The surface this binder covers centres on a short, largely hydrophobic helix, bordered by strands and by loops bearing acidic side chains. It belongs to a DUF6758 family protein from Nocardioides, and the sequence shown may be a single domain.

Target: MAPDELWRPPEASYTSLTEHLARTAGFPTYLPWPLEPGWRVADFGALGEPGRPRATMIAVHGASPEDGGVAMTVIAEEPGSGLGAHVAGTVHSDPGADIGDRPADARVRVGTSTVPLWALSTHEVAGDLDRSVLAGEAEGRWIWLVLRPASALLMLGSPWHFTDAAGIGAPLVGLPFGGEPPAR

The starting design is a 63-residue minibinder with three helices.

Starting binder: SEEEKKKAREEFKRLFKMYKEAKKKAKESGSKEDKKIAKRLLLLMLKLLEQAGISDPFKIIAS

Here is the predicted structure of the unmutated complex.
Amino acid sequence: MAPDELWRPPEASYTSLTEHLARTAGFPTYLPWPLEPGWRVADFGALGEPGRPRATMIAVHGASPEDGGVAMTVIAEEPGSGLGAHVAGTVHSDPGADIGDRPADARVRVGTSTVPLWALSTHEVAGDLDRSVLAGEAEGRWIWLVLRPASALLMLGSPWHFTDAAGIGAPLVGLPFGGEPPAR
Amino acid sequence: SEEEKKKAREEFKRLFKMYKEAKKKAKESGSKEDKKIAKRLLLLMLKLLEQAGISDPFKIIAS
């Protein structure tokens, strides 16, 4: 559990996203971009004091032919923040012990870099059936992907590109919000 | 090659069917070993997509 309260707006909207980005200036909020048609931003938040963030998260929801609804939560965090492990439900709060000692399970683009990711196990027996968790390192921070349901992992067979939302600018005006996550 | 991609798509379909069965078994048994099998199948399928250069896995599953 993170020691500081996670700041999350009561509703995801353009207004609350701009508040989030102002609160987290200088710390990335990695958004899959461009956002595919039918995908929506459902949630976001930050750990730490305004202007001194230690972690960010953003959740996007889409559809799949098989499951109806899928979710991806992207977390960027300073080592030791605990947000990634809290959201993912992993055994260890720091993914460093579980990554980098074998071939990566997936690769994503973060800005101009290719970031290797490794699958992690959750602390509950049912958790590994309900979601897929991957972690890696981007720009000196841990990056986590929490994918629901577990088979949403297969989306990573396609290229995914994450961009710091603060750098997107005017196109964010058209960003769709809402959507319910798939059941846990 | 195109032939290798065709074979990989067919193998992906077979593995997905196995995954669904493994997931059902893991839910019914609750066992750690059955859960590991289901998780391993997903990772194998992801590796297959990467190695074969297949970018639209849900189209394969839907066909």

All structures and outcomes here are computed predictions, untested by experiment. Replacements are always in the binder, and each variant is built on and compared with the best design so far.

## Valine and two tyrosines

What follows from K to Y at position 23, L to V at 42 and S to Y at 55? Predicted affinity is much lower, with no reliable binding pose. Binder L42 ordinarily nestles against target A150, S151, L153 and L154, and the shorter valine may underfill that space, though either tyrosine could share the blame.

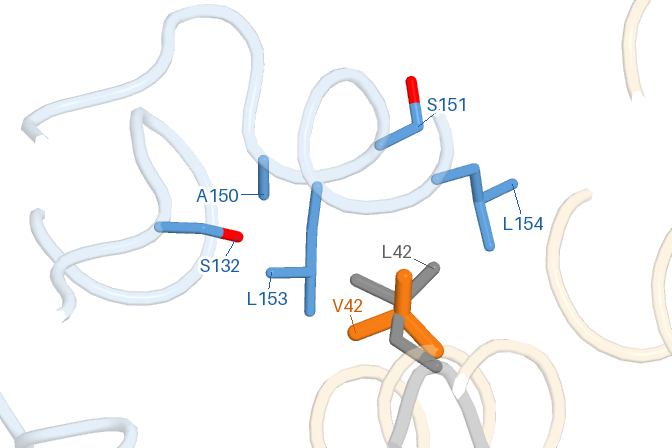
L to V at position 42 beside target A150, S151, L153 and L154, with the old side chain gray, the new one orange and target residues blue. Here and below, any dashes link polar atoms that lie close in one sampled model; a bond that most other predictions lack is treated as absent in the text.

## Reshaping two leucines

How do L to F at position 42 and L to I at 46 fare? The pair is predicted to be strongly deleterious, and the binder's placement becomes uncertain. Both leucines touch target L153, with binder L46 also reaching L156. The replacements remain hydrophobic, which suggests that shape matters here too.

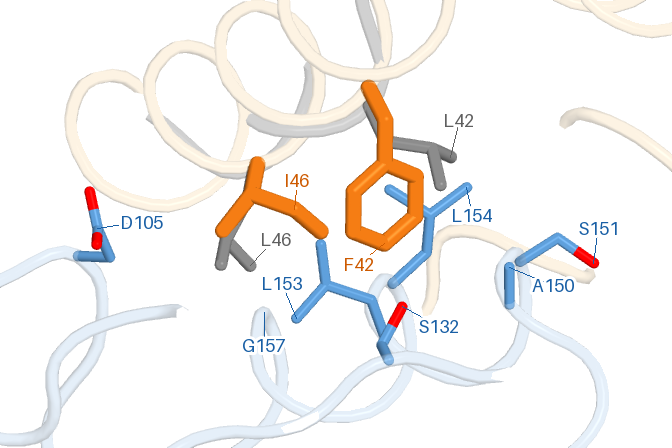
Replacements L to F at 42 and L to I at 46, overlaid on the earlier pose near target L153 and L154.

## The phenylalanines

What about F to Y at position 12 with F to V at 58? Predicted affinity is far lower, and no dependable pose emerges. Binder F12 rests on target L154, and binder F58 on target P65 and M155. A hydroxyl in nonpolar surroundings or the loss of a broad ring could each be costly.

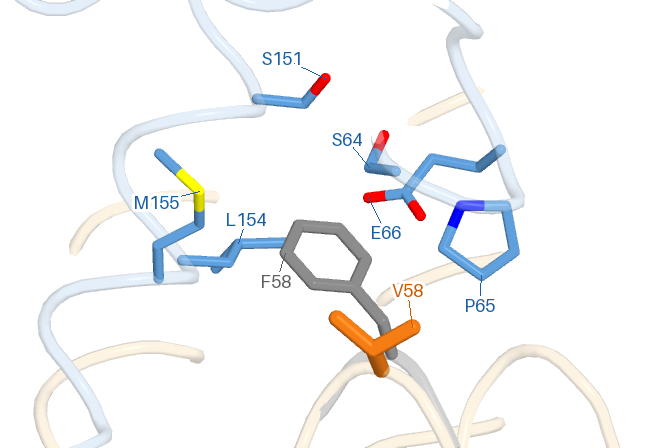
F to V at position 58, near target P65 and M155.

## The third helix

Do P to S at position 57 and I to M at 61 matter? They are predicted to be highly deleterious, leaving the pose unresolved. Binder P57 only grazes target L154 and S158, and binder I61 target E66, so these light contacts do not explain the result.

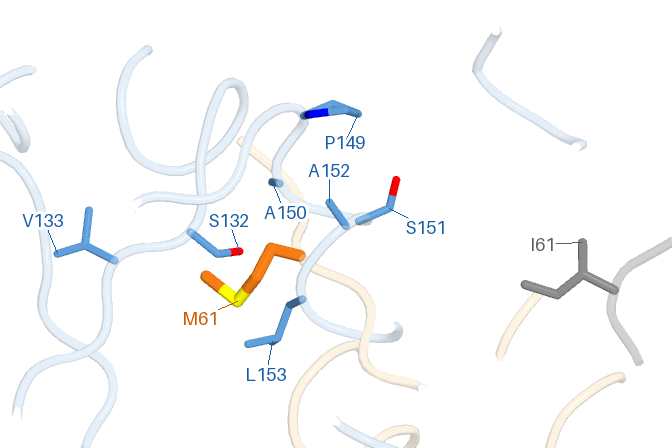
I to M at position 61, superimposed on the earlier pose with target A150, S151 and A152.

## Methionine, tryptophan and asparagine

What comes of L to M at position 43, L to W at 46 and S to N at 55? Predicted affinity is much lower, without a convincing pose. Binder L43 normally covers target strand residues D105 and A119, and binder L46 meets target L153 and L156. Tryptophan may crowd this groove, but its effect is not isolated.

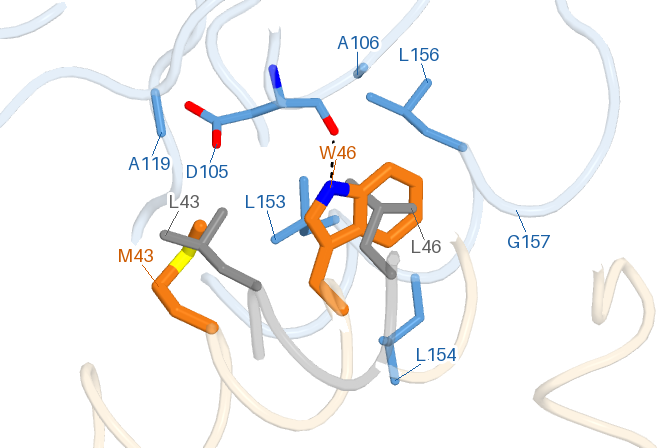
L to W at 46 and L to M at 43, among target D105, A119, L153 and L156.

## Across two helices

How does the binder take Y to W at position 19, K to A at 35 and M to Q at 45? The combination is predicted to be strongly deleterious and has no settled pose. It alters the ring against target S151, removes a salt bridge to target D128 and puts a polar amide where methionine touches target L154. Their separate costs are unknown.

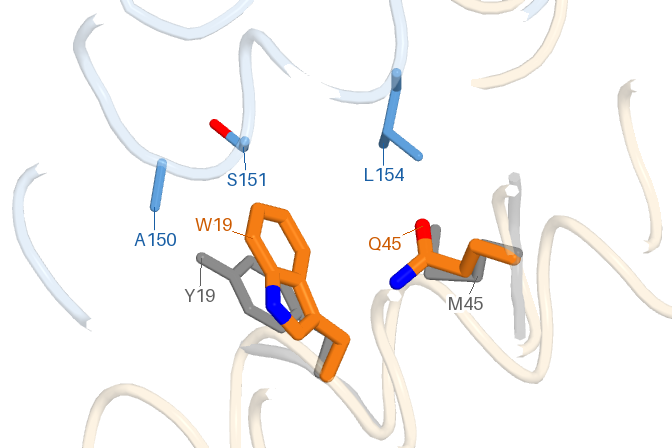
Y to W at 19 and M to Q at 45, laid over the earlier pose beside target S151 and L154.

## Three polar side chains

What happens with F to S at position 16, K to E at 27 and S to N at 55? Predicted affinity is far lower, and no position on the target is clearly favored. Serine probably cannot match binder F16 in covering target E66 and L154. Binder S55 hydrogen-bonds to target S158 through backbone, so its side chain's role is less clear.

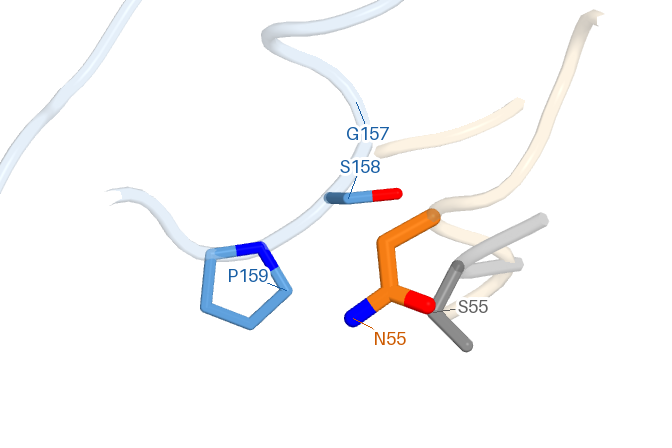
S to N at position 55, overlaid on the earlier pose near target G157, S158 and P159.

## The loop and its neighbor

Where do S to E at position 55 and F to V at 58 lead? Predicted affinity is much lower, and the binder sits differently. Binder E55 finds no lasting partner, while V58 merely brushes target V173 and G174, instead of P65 and M155. Both variants containing V58 fare poorly, hinting that the ring helps seat the binder.

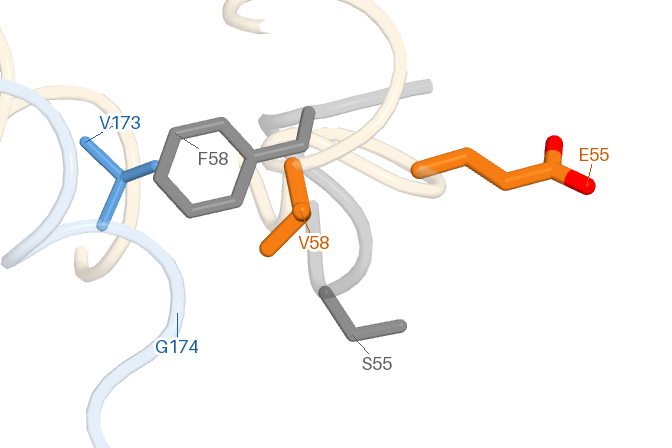
F to V at 58 and S to E at 55, with the old binder placed on the new pose near target V173 and G174.

## Charges on the first helix

And F to E at position 16 with K to H at 27? This variant is predicted to be severely deleterious, with no trustworthy pose. Binder K27 hardly touches target L129, making position 16 the likelier cause. As with serine, hydrophobic cover for target L154 would be lost, and glutamate may also repel target E66.

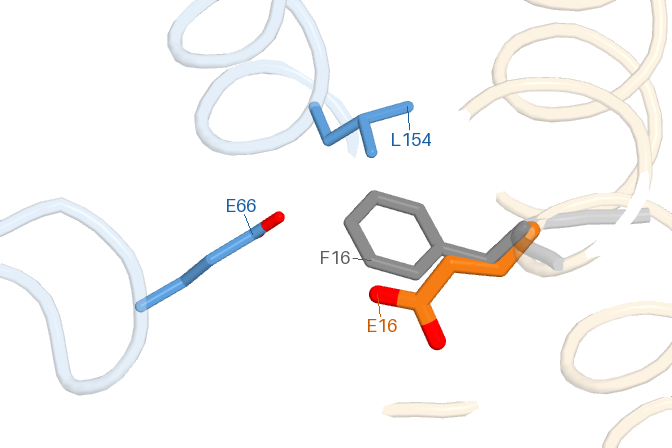
F to E at position 16, superimposed on the earlier pose beside target E66 and L154.

## Two asparagines and a leucine

What results from Y to N at position 19, L to N at 49 and I to L at 54? Predicted affinity is far lower, and the docking is indeterminate. Binder Y19 lies against target S151, and binder L49 against target G157, which binder I54 only skims. Small polar asparagines plausibly cover these spots less well.

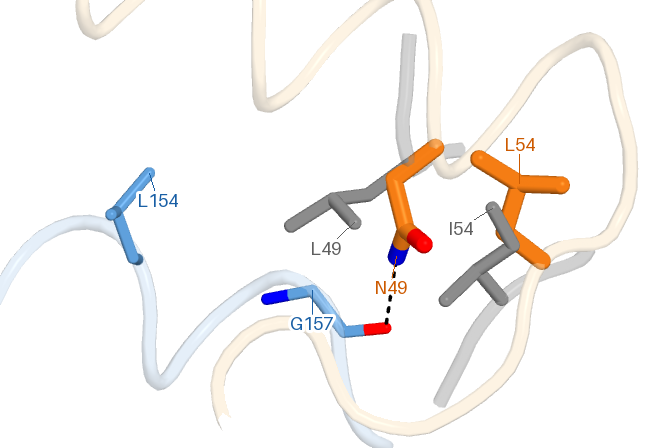
L to N at 49 and I to L at 54, near target L154 and G157.

## Histidine and proline

What do Y to H at position 19 and L to P at 42 do? Together they are predicted to be strongly deleterious. Binder H19 hydrogen-bonds to target E66, and binder K23 gains salt bridges to target E66 and D67. However, binder P42 no longer reaches target A150, and binder F12, L49 and S55 lose their contacts with target L154, G157 and S158, respectively. Proline may distort the helix more than the new polar contacts can offset.

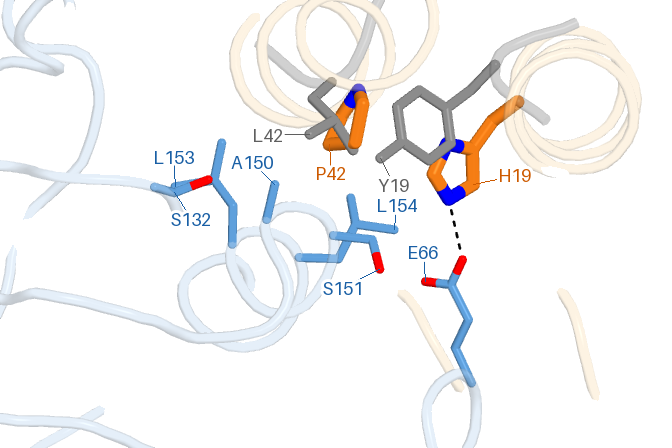
L to P at 42 and Y to H at 19, with target E66, S151, L153 and L154.

## Three lysines

What is the effect of K to A at positions 35 and 36 with K to D at 39? Predicted affinity is higher, and this becomes the best design so far. The salt bridges from binder K35 and K39 to target D128 disappear. Binder A35 and D39 instead settle against target H123, which binder A36 touches lightly, while binder K23 now pairs with target D128 and D130. Shorter side chains apparently allow a different fit to this loop, though no single replacement can be credited.

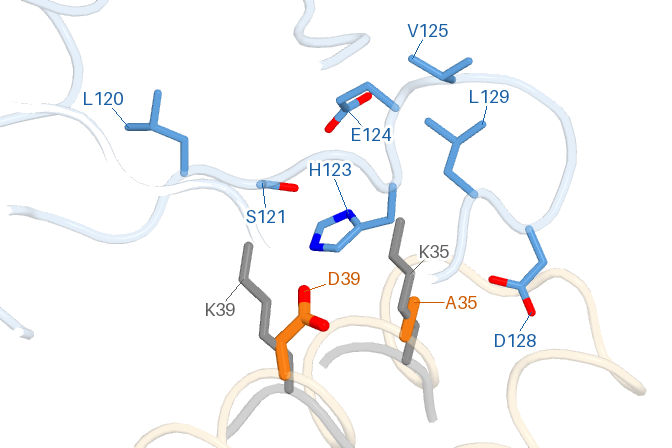
K to A at 35 and K to D at 39, beside target H123, V125 and D128.

## Aspartate and phenylalanine

With those replacements kept, how do K to D at position 27 and I to F at 61 perform? Predicted affinity is much lower. Binder K27 now lies against target D128, but aspartate loses that contact, and binder K23 loses its bridge to the same residue. Charge repulsion is a plausible cause. Binder F61 only grazes target E66, and packing gained by binder F16, Y19 and F58 does not appear to compensate.

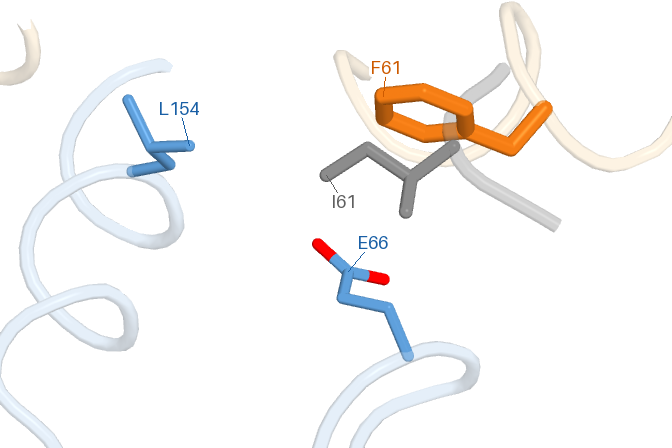
I to F at position 61, near target E66 and L154.

## Isoleucine, tryptophan and proline

What about F to I at position 12, Y to W at 19 and L to P at 49? The set is predicted to be highly deleterious. Binder W19 sits more firmly on target S151, but binder I12 and P49 both let go of target L154, and P49 also leaves G157. The bridge from binder K23 to target D128 disappears too. These losses seem to outweigh the contacts gained elsewhere.

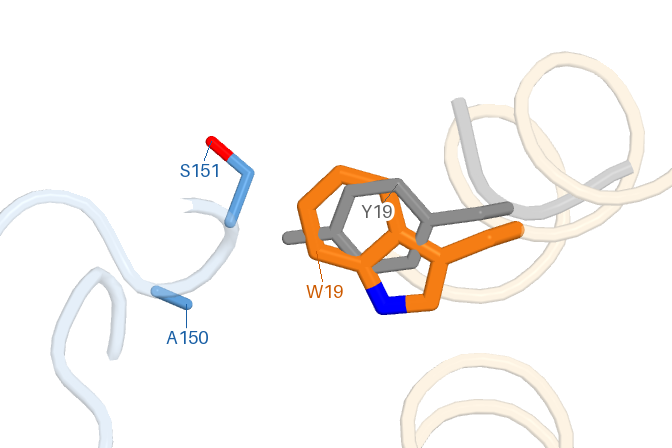
Y to W at position 19, beside target A150 and S151.

## Adjacent isoleucines

How do L to I at position 49 and E to I at 50 turn out? They are predicted to be beneficial and are carried forward. Binder I49 keeps its contacts with target L154 and G157. Binder I50 gives up glutamate's salt bridge to target R107 and lightly touches target D105, L156 and G157, while binder L46 and F58 gain packing against target L154. Fuller hydrophobic coverage may be worth more than the lost ion pair.

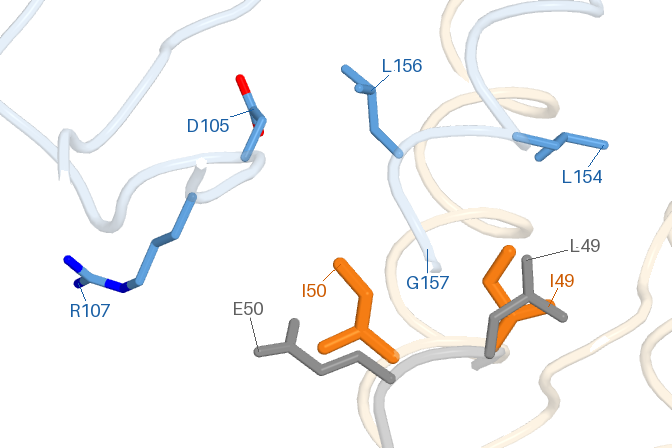
L to I at 49 and E to I at 50, with target R107, L154, L156 and G157.

## What this surface asks of a binder

The best design overall combines A35, A36, D39, I49 and I50. Its predicted affinity is much higher than the starting design's, and its interface is modelled with confidence.

Final binder: SEEEKKKAREEFKRLFKMYKEAKKKAKESGSKEDAAIADRLLLLMLKLIIQAGISDPFKIIAS

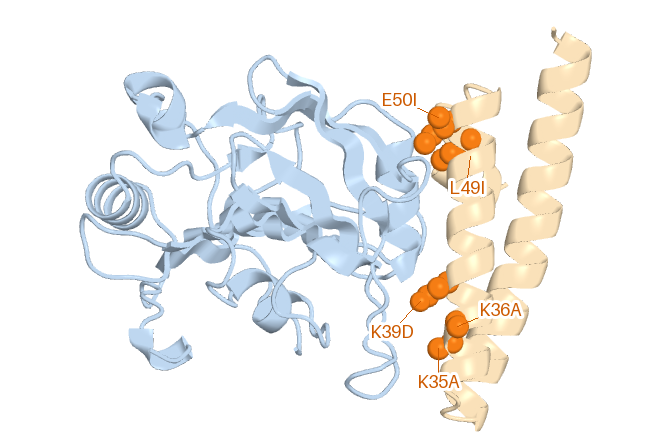
The whole final complex, with the target pale blue, the binder pale orange and side chains that differ from the start as orange spheres.

The predictions favor hydrophobic side chains surrounding target L154, supplied by binder F12, L42, M45, L46, I49 and F58. Leucines suit binder positions 42, 43 and 46 along target L153, and phenylalanine at 58 also covers target P65 and M155. At the acidic loop, the favored arrangement has binder K23 pairing with target D128 and D130, alanine at 35 against target H123, and aspartate at 39 hydrogen-bonding to that histidine.

The predictions argue against prolines within the second helix, polar replacements at binder positions 16, 45 and 49, resizing the central leucines, and acid at 27. Because every variant combines replacements, these preferences remain inferences, but they suggest that close fit counts for more here than preserving every salt bridge.